Researcher: A binder has to cover greasy side chains while giving any polar group it buries a partner to replace water. Our site poses that problem across helices and loops of a Corynebacterium ribbon-helix-helix antitoxin protein.

The target sequence is: MFGLFKKKEPASHIAADKTTTPMSPAMTLMMAQEIPMLDSKDRVRVYEILDNYDGPEITSQEELPQEIRDLMDL

The starting nanobody, numbered sequentially rather than by an antibody scheme, is: EVQLVESGGGLVQPGGSLTLSCAASGFTSDIYFMAWYRQAPGKKRELVAGVLFQRIISYMDSVKGRFTISRDNAKNSVYLQMNSLRAEDTAVYYCAASDWESGGPEYWGQGTLVTVSS

Modelled complex:
Amino acid sequence: MFGLFKKKEPASHIAADKTTTPMSPAMTLMMAQEIPMLDSKDRVRVYEILDNYDGPEITSQEELPQEIRDLMDL
Amino acid sequence: EVQLVESGGGLVQPGGSLTLSCAASGFTSDIYFMAWYRQAPGKKRELVAGVLFQRIISYMDSVKGRFTISRDNAKNSVYLQMNSLRAEDTAVYYCAASDWESGGPEYWGQGTLVTVSS
Repeated sequence: MFGLFKKKEPASHIAADKTTTPMSPAMTLMMAQEIPMLDSKDRVRVYEILDNYDGPEITSQEELPQEIRDLMDL
Repeated sequence: EVQLVESGGGLVQPGGSLTLSCAASGFTSDIYFMAWYRQAPGKKRELVAGVLFQRIISYMDSVKGRFTISRDNAKNSVYLQMNSLRAEDTAVYYCAASDWESGGPEYWGQGTLVTVSS
């Protein structure tokens, strides 16, 4: 079972203290367009990598973690 | 029928706050991306803030620290808390969403006007 599906019912929360963003808006849009082409296993892995990302903001395709680039054939 | 309905726009003074809301309905699969865009007169529509999956968040640079996006998965709703508003935030704000079956272009609401003026 994939962990992505275990916490589907979180309480609504509005977090004013989070300013961390792994990707620029342009990269987020590119990812949103490309992720549906992946199977569900690879979608889960991409989410996992981004959710645990703690490096500098990703502003281009070349700056994506290598595993994501490999999974998405980028 | 897929619908996105925005609310919460209005007239506010600089330094003020507004909360925008967007309710999504009619989607047949999970929504994996929800976002707020804005378009000021004479400018291109731009992504203000987005939520990819459950909590992968992005903000345009000029709103970081002032705006907060959040999502209520049970209601398929997304919110934008806008604080410390400035004249340059004046625009029509659009809600957008994508689900796994659409796989491509975002669906859009009709927009809600935010005016920040002295």

Modeller: All the structures and binding changes here are computed, with no measurement to confirm them. Each mutant is compared with its parent, the best design so far.

Researcher: Binder D30, in CDR1, has no steady target contact. If we make D30->W, do we lose affinity?

Modeller: Yes, predicted affinity falls sharply. The mutant has no reliable pose, and the contacts don't explain why.

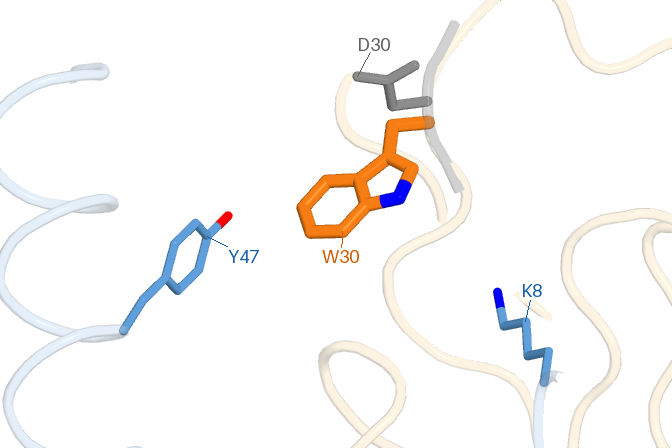
D30->W near target K8 and Y47, with the old side chain gray, the new one orange and target residues blue. These views use one predicted model apiece and draw its polar contacts as dashes; the text counts only contacts that most of the models share.

Researcher: In CDR2, L52 rests against target A32 and I35. Is L52->F worth pursuing for binding?

Modeller: No, it is predicted to bind far worse. No dependable pose emerges; perhaps the ring is too bulky against these helical residues.

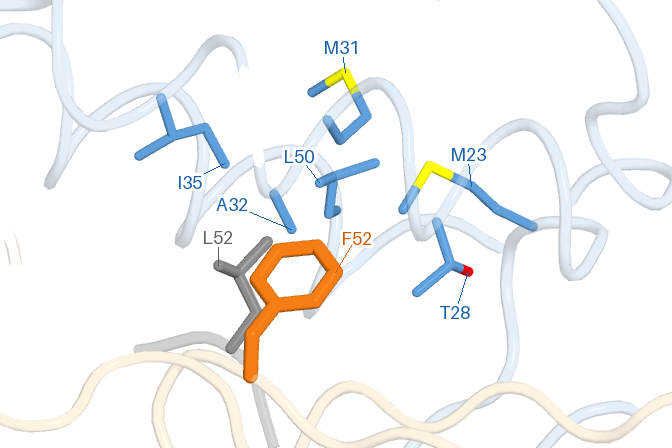
L52->F with target M31, A32 and I35.

Researcher: Also in CDR2, Q54 grazes target Y47, while I56 nestles among target P22, Y47, L50 and D51. How would Q54->Y with I56->M change engagement?

Modeller: The pair greatly weakens predicted engagement, leaving the pose uncertain. Flexible methionine may fill isoleucine's space poorly, but either mutation could be responsible.

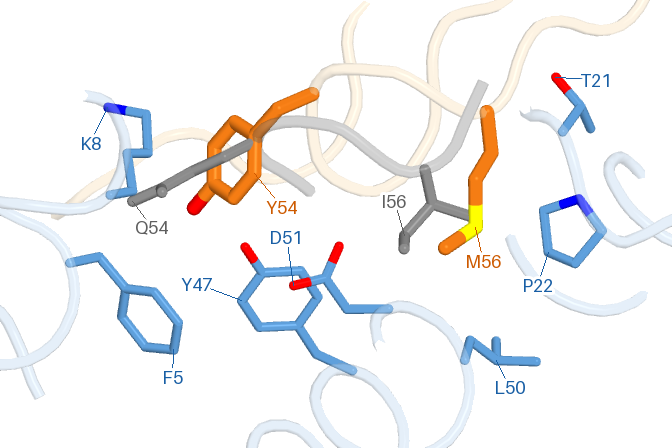
Q54->Y and I56->M with target P22, Y47, L50 and D51.

Researcher: F33, in CDR1, touches target L29 and A32. Would F33->M, together with Q54->E beside target Y47, bind better or worse than the parent?

Modeller: Far worse, in the prediction, and without a trustworthy pose. Losing the ring or adding an acid could each be costly.

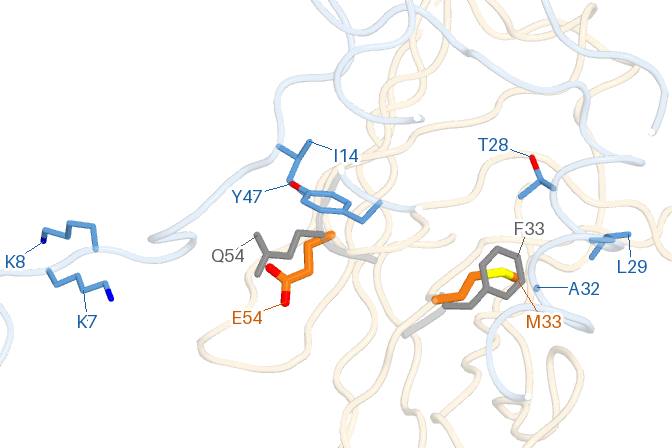
F33->M and Q54->E with target L29, A32 and Y47.

Researcher: In CDR2, S58 hydrogen-bonds to target T28, and L52 meets target A32 and I35. Is it true that L52->I with S58->T would impair recognition?

Modeller: True, predicted recognition is badly impaired. The pose is unresolved. Both mutations add branching next to the backbone, which may crowd a close fit.

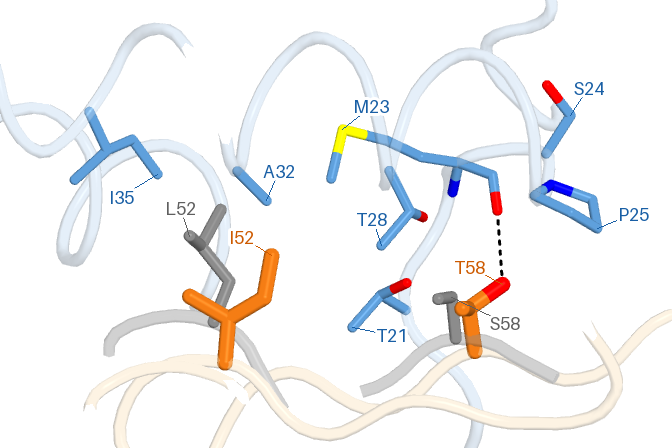
L52->I and S58->T with target T28, A32 and I35.

Researcher: Y32, in CDR1, lies against target A32 and P36 and hydrogen-bonds to that alanine's backbone. What consequence does Y32->V have?

Modeller: Modelled binding becomes much weaker, with no convincing pose. Valine lacks the hydroxyl and probably the reach for those contacts.

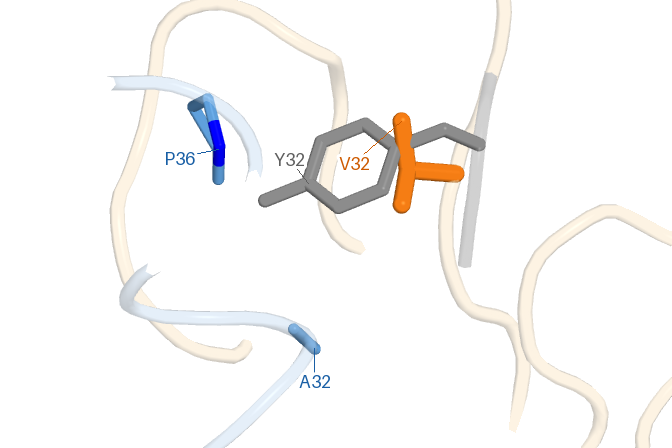
Y32->V with target A32 and P36.

Researcher: I57, in CDR2, only brushes target loop residues T20, T21 and P22. If we make I57->T, do we lose affinity?

Modeller: No, we gain predicted affinity, and this mutant becomes the parent. T57 contacts target T19, pairs backbone to backbone with T20 and hydrogen-bonds to T21. A small hydroxyl-bearing side chain seems to suit this threonine-rich loop.

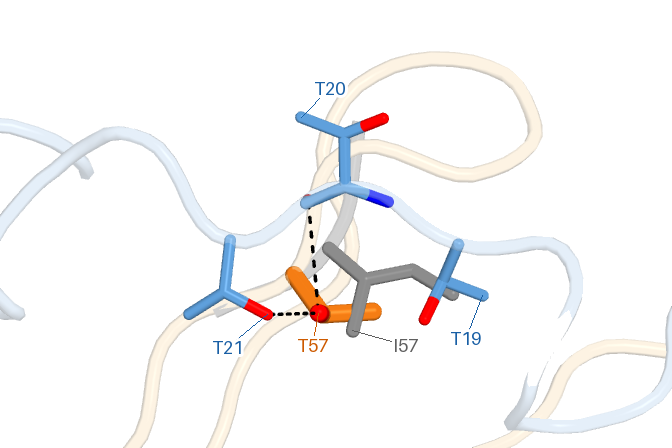
I57->T with target T19, T20 and T21.

Researcher: F53, in CDR2, leans on target I35 and Y47. Is F53->L worth pursuing?

Modeller: No, it is expected to bind far worse. Leucine keeps both partners, but the pose shifts: binder R55 loses target T19 and T20, and binder I56 loses target P22. The ring may position CDR2 against the target loop.

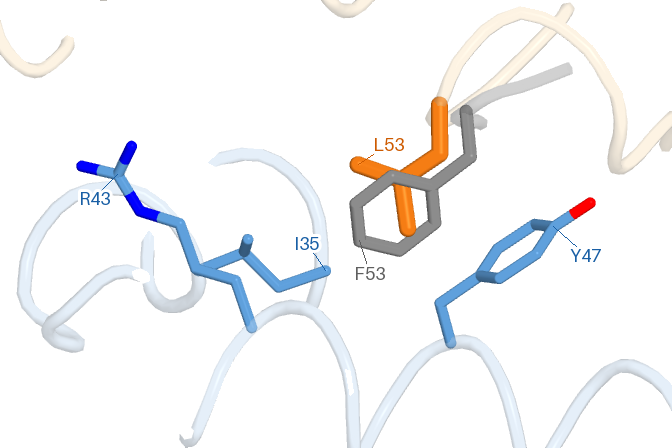
F53->L with target I35, R43 and Y47.

Researcher: How would T57->L, replacing the threonine that holds target T19, T20 and T21, change engagement?

Modeller: It weakens computed engagement greatly. L57 touches target T20, but its backbone now bonds to T21 and M23. Binder R55 switches from target T20 to T21, and binder I56 loses target P22 and Y47. Without the hydroxyl, the loop apparently slips out of register.

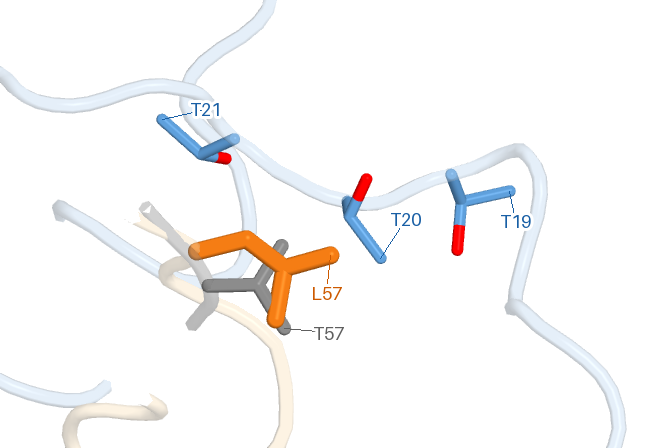
T57->L with target T19, T20 and T21.

Researcher: Would T57->Y, at that same loop contact, bind better or worse than the parent?

Modeller: Far worse, by prediction. Tyrosine touches target A16 instead, and binder R55 loses its hold on target T19 and T20. A hydroxyl on so long a side chain probably cannot stand in for threonine's.

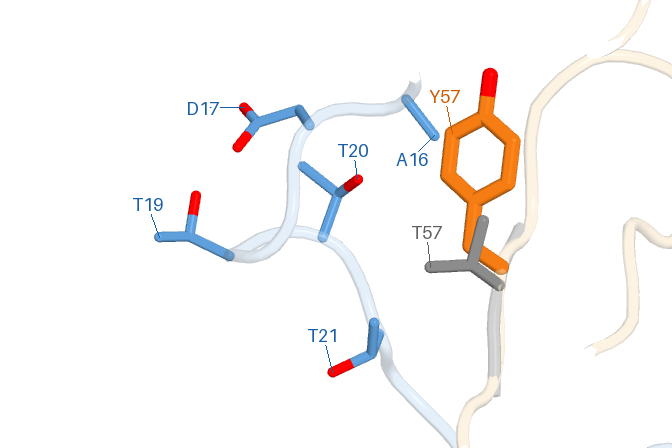
T57->Y with target A16, T19, T20 and T21.

Researcher: R55, in CDR2, touches target I14 and T19, bonds backbone to backbone with T20 and forms a salt bridge with D51. Is it true that R55->Y would impair recognition?

Modeller: True, predicted recognition is impaired. Tyrosine keeps the bond to target T20 and meets K8 and K18, but loses D51, which may account for the decline.

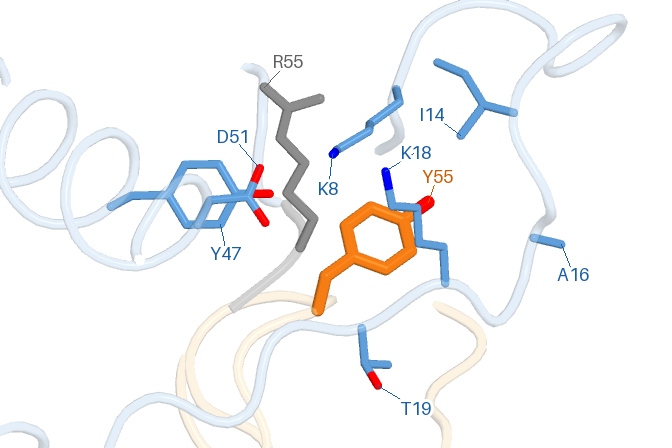
R55->Y with target K8, K18, T19 and D51.

Researcher: Binder L52 covers target A32 and I35, and binder I56 meets target P22, Y47, L50 and D51. What follows from L52->T with I56->V?

Modeller: Computed binding becomes much weaker, and no pose is credible. Both side chains shrink, plausibly leaving gaps in the hydrophobic packing, though their effects can't be separated.

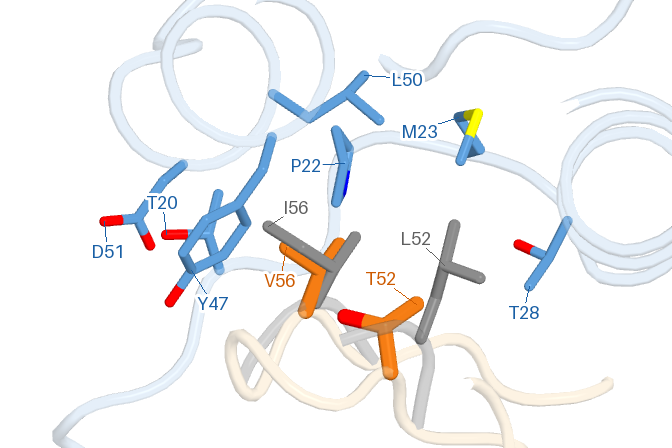
L52->T and I56->V laid onto the parent's pose, with target P22, Y47, L50 and D51.

Researcher: Binder F53 contacts target I35 and Y47, and binder T57 holds the target loop. If we make F53->L and T57->K, do we lose affinity?

Modeller: Yes, predicted affinity drops steeply. Leucine retains its partners, but the pose moves and lysine merely skims target T21 and P22. F53->L is damaging alone, so lysine's share is unclear.

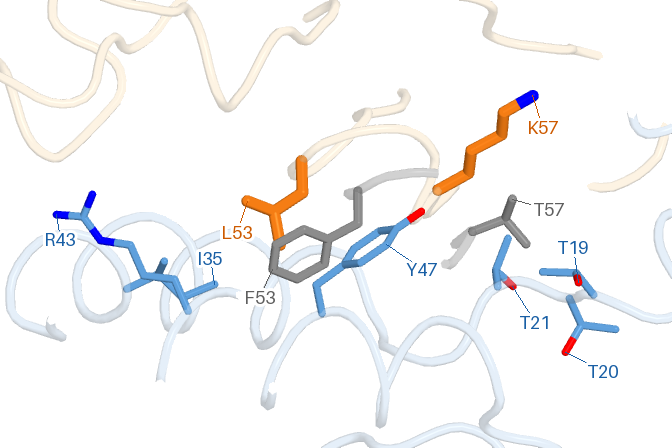
F53->L and T57->K with target T19, T20, T21, I35 and Y47.

Researcher: Binder I56 sits among target P22, Y47, L50 and D51. Is I56->K worth pursuing?

Modeller: No, modelled binding is far worse, with no settled pose. Although target D51 is acidic, burying a charge among its largely hydrophobic neighbours probably costs too much.

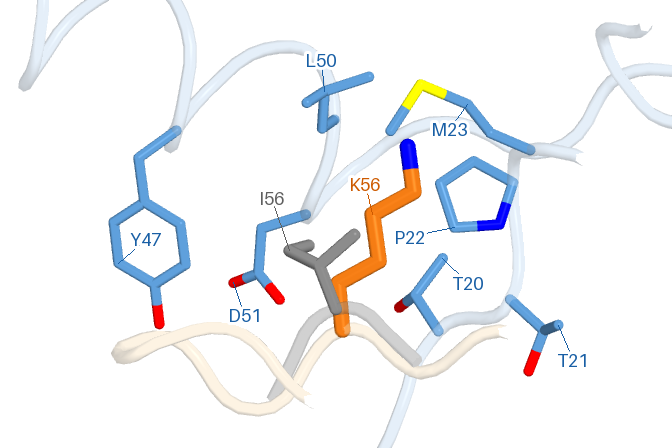
I56->K laid onto the parent's pose, with target P22, Y47, L50 and D51.

Researcher: Binder Q54 lightly touches target I14 and Y47, while binder R55 spans the target loop and D51. How would Q54->K with R55->N change engagement?

Modeller: They strengthen predicted engagement, and both join T57 in the parent. K54 rests on target Y47. N55 gives up the salt bridge but keeps target T19 and T20, and hydrogen-bonds to Y47, D51 and the K18 backbone. Its compact amide may tie loop to helix, though neither mutation can be credited alone.

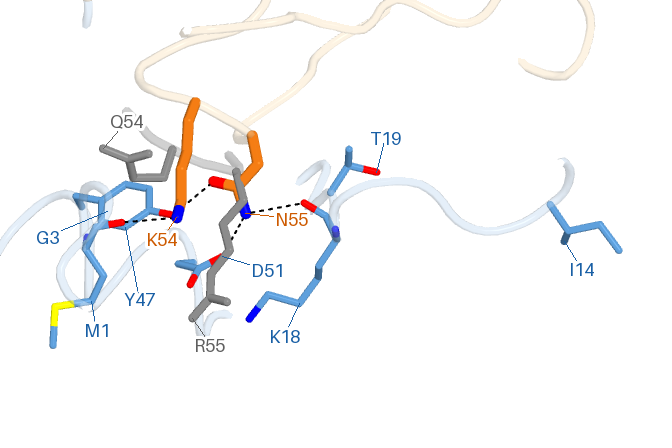
Q54->K and R55->N with target K18, T19, Y47 and D51.

Researcher: P105, in CDR3, makes no lasting target contact. Would P105->K bind better or worse than the parent?

Modeller: Better, according to the prediction, so it is carried forward. Lysine has no persistent partner either, so the contacts offer no explanation.

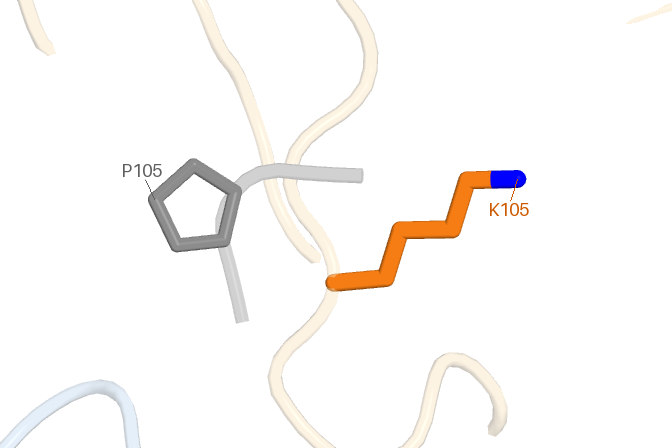
P105->K, with the old binder laid onto the new pose and no target residue near enough to draw.

Researcher: Binder N55 touches target T19 and bonds to K18, T20, Y47 and D51. Is it true that N55->H would impair recognition?

Modeller: True, predicted recognition suffers greatly. Histidine keeps target T19, Y47 and D51 but loses the bonds to the K18 and T20 backbones. Its ring may fit the loop less well than the amide.

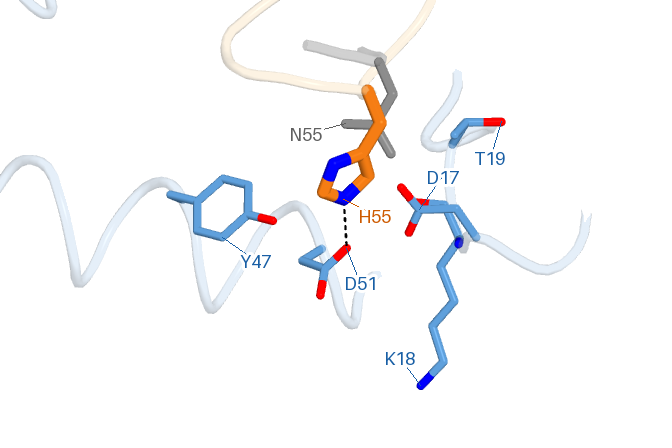
N55->H with target K18, T19, Y47 and D51.

Researcher: Which design is best overall?

Modeller: The one carrying Q54->K, R55->N, I57->T and P105->K. It has a confidently modelled interface and is predicted to bind far better than the start.

Its sequence is: EVQLVESGGGLVQPGGSLTLSCAASGFTSDIYFMAWYRQAPGKKRELVAGVLFKNITSYMDSVKGRFTISRDNAKNSVYLQMNSLRAEDTAVYYCAASDWESGGKEYWGQGTLVTVSS

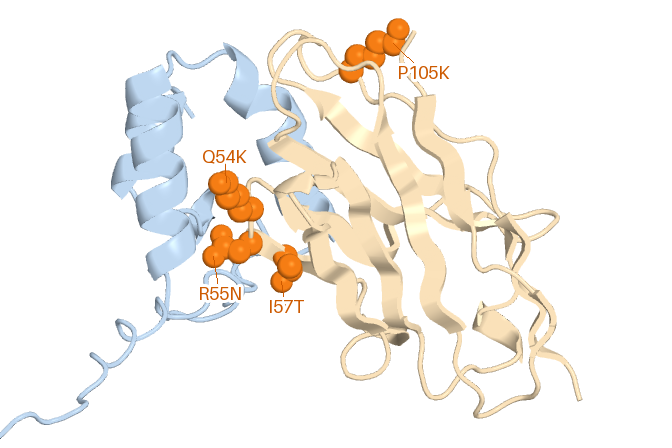
The final complex, with the target pale blue, the binder pale orange and side chains that differ from the start as orange spheres.

Researcher: What does this target want from a binder?

Modeller: The predictions favor closely fitted hydrophobic side chains against its helices: on the binder, aromatics at 32 and 53, leucine at 52 and isoleucine at 56. Binder F33, S58 and W100 also contact the helices, although none is tested alone.

Along the target loop, they favor compact hydrogen-bonding residues: binder T57, and N55 accompanied by K54, with the asparagine reaching both the loop backbone and target D51. They also favor binder K105, for reasons unclear.

They argue against shrinking the aromatics at binder 32 and 53, placing a ring at 30, 52 or 55, burying lysine at 56, or putting larger side chains at 57.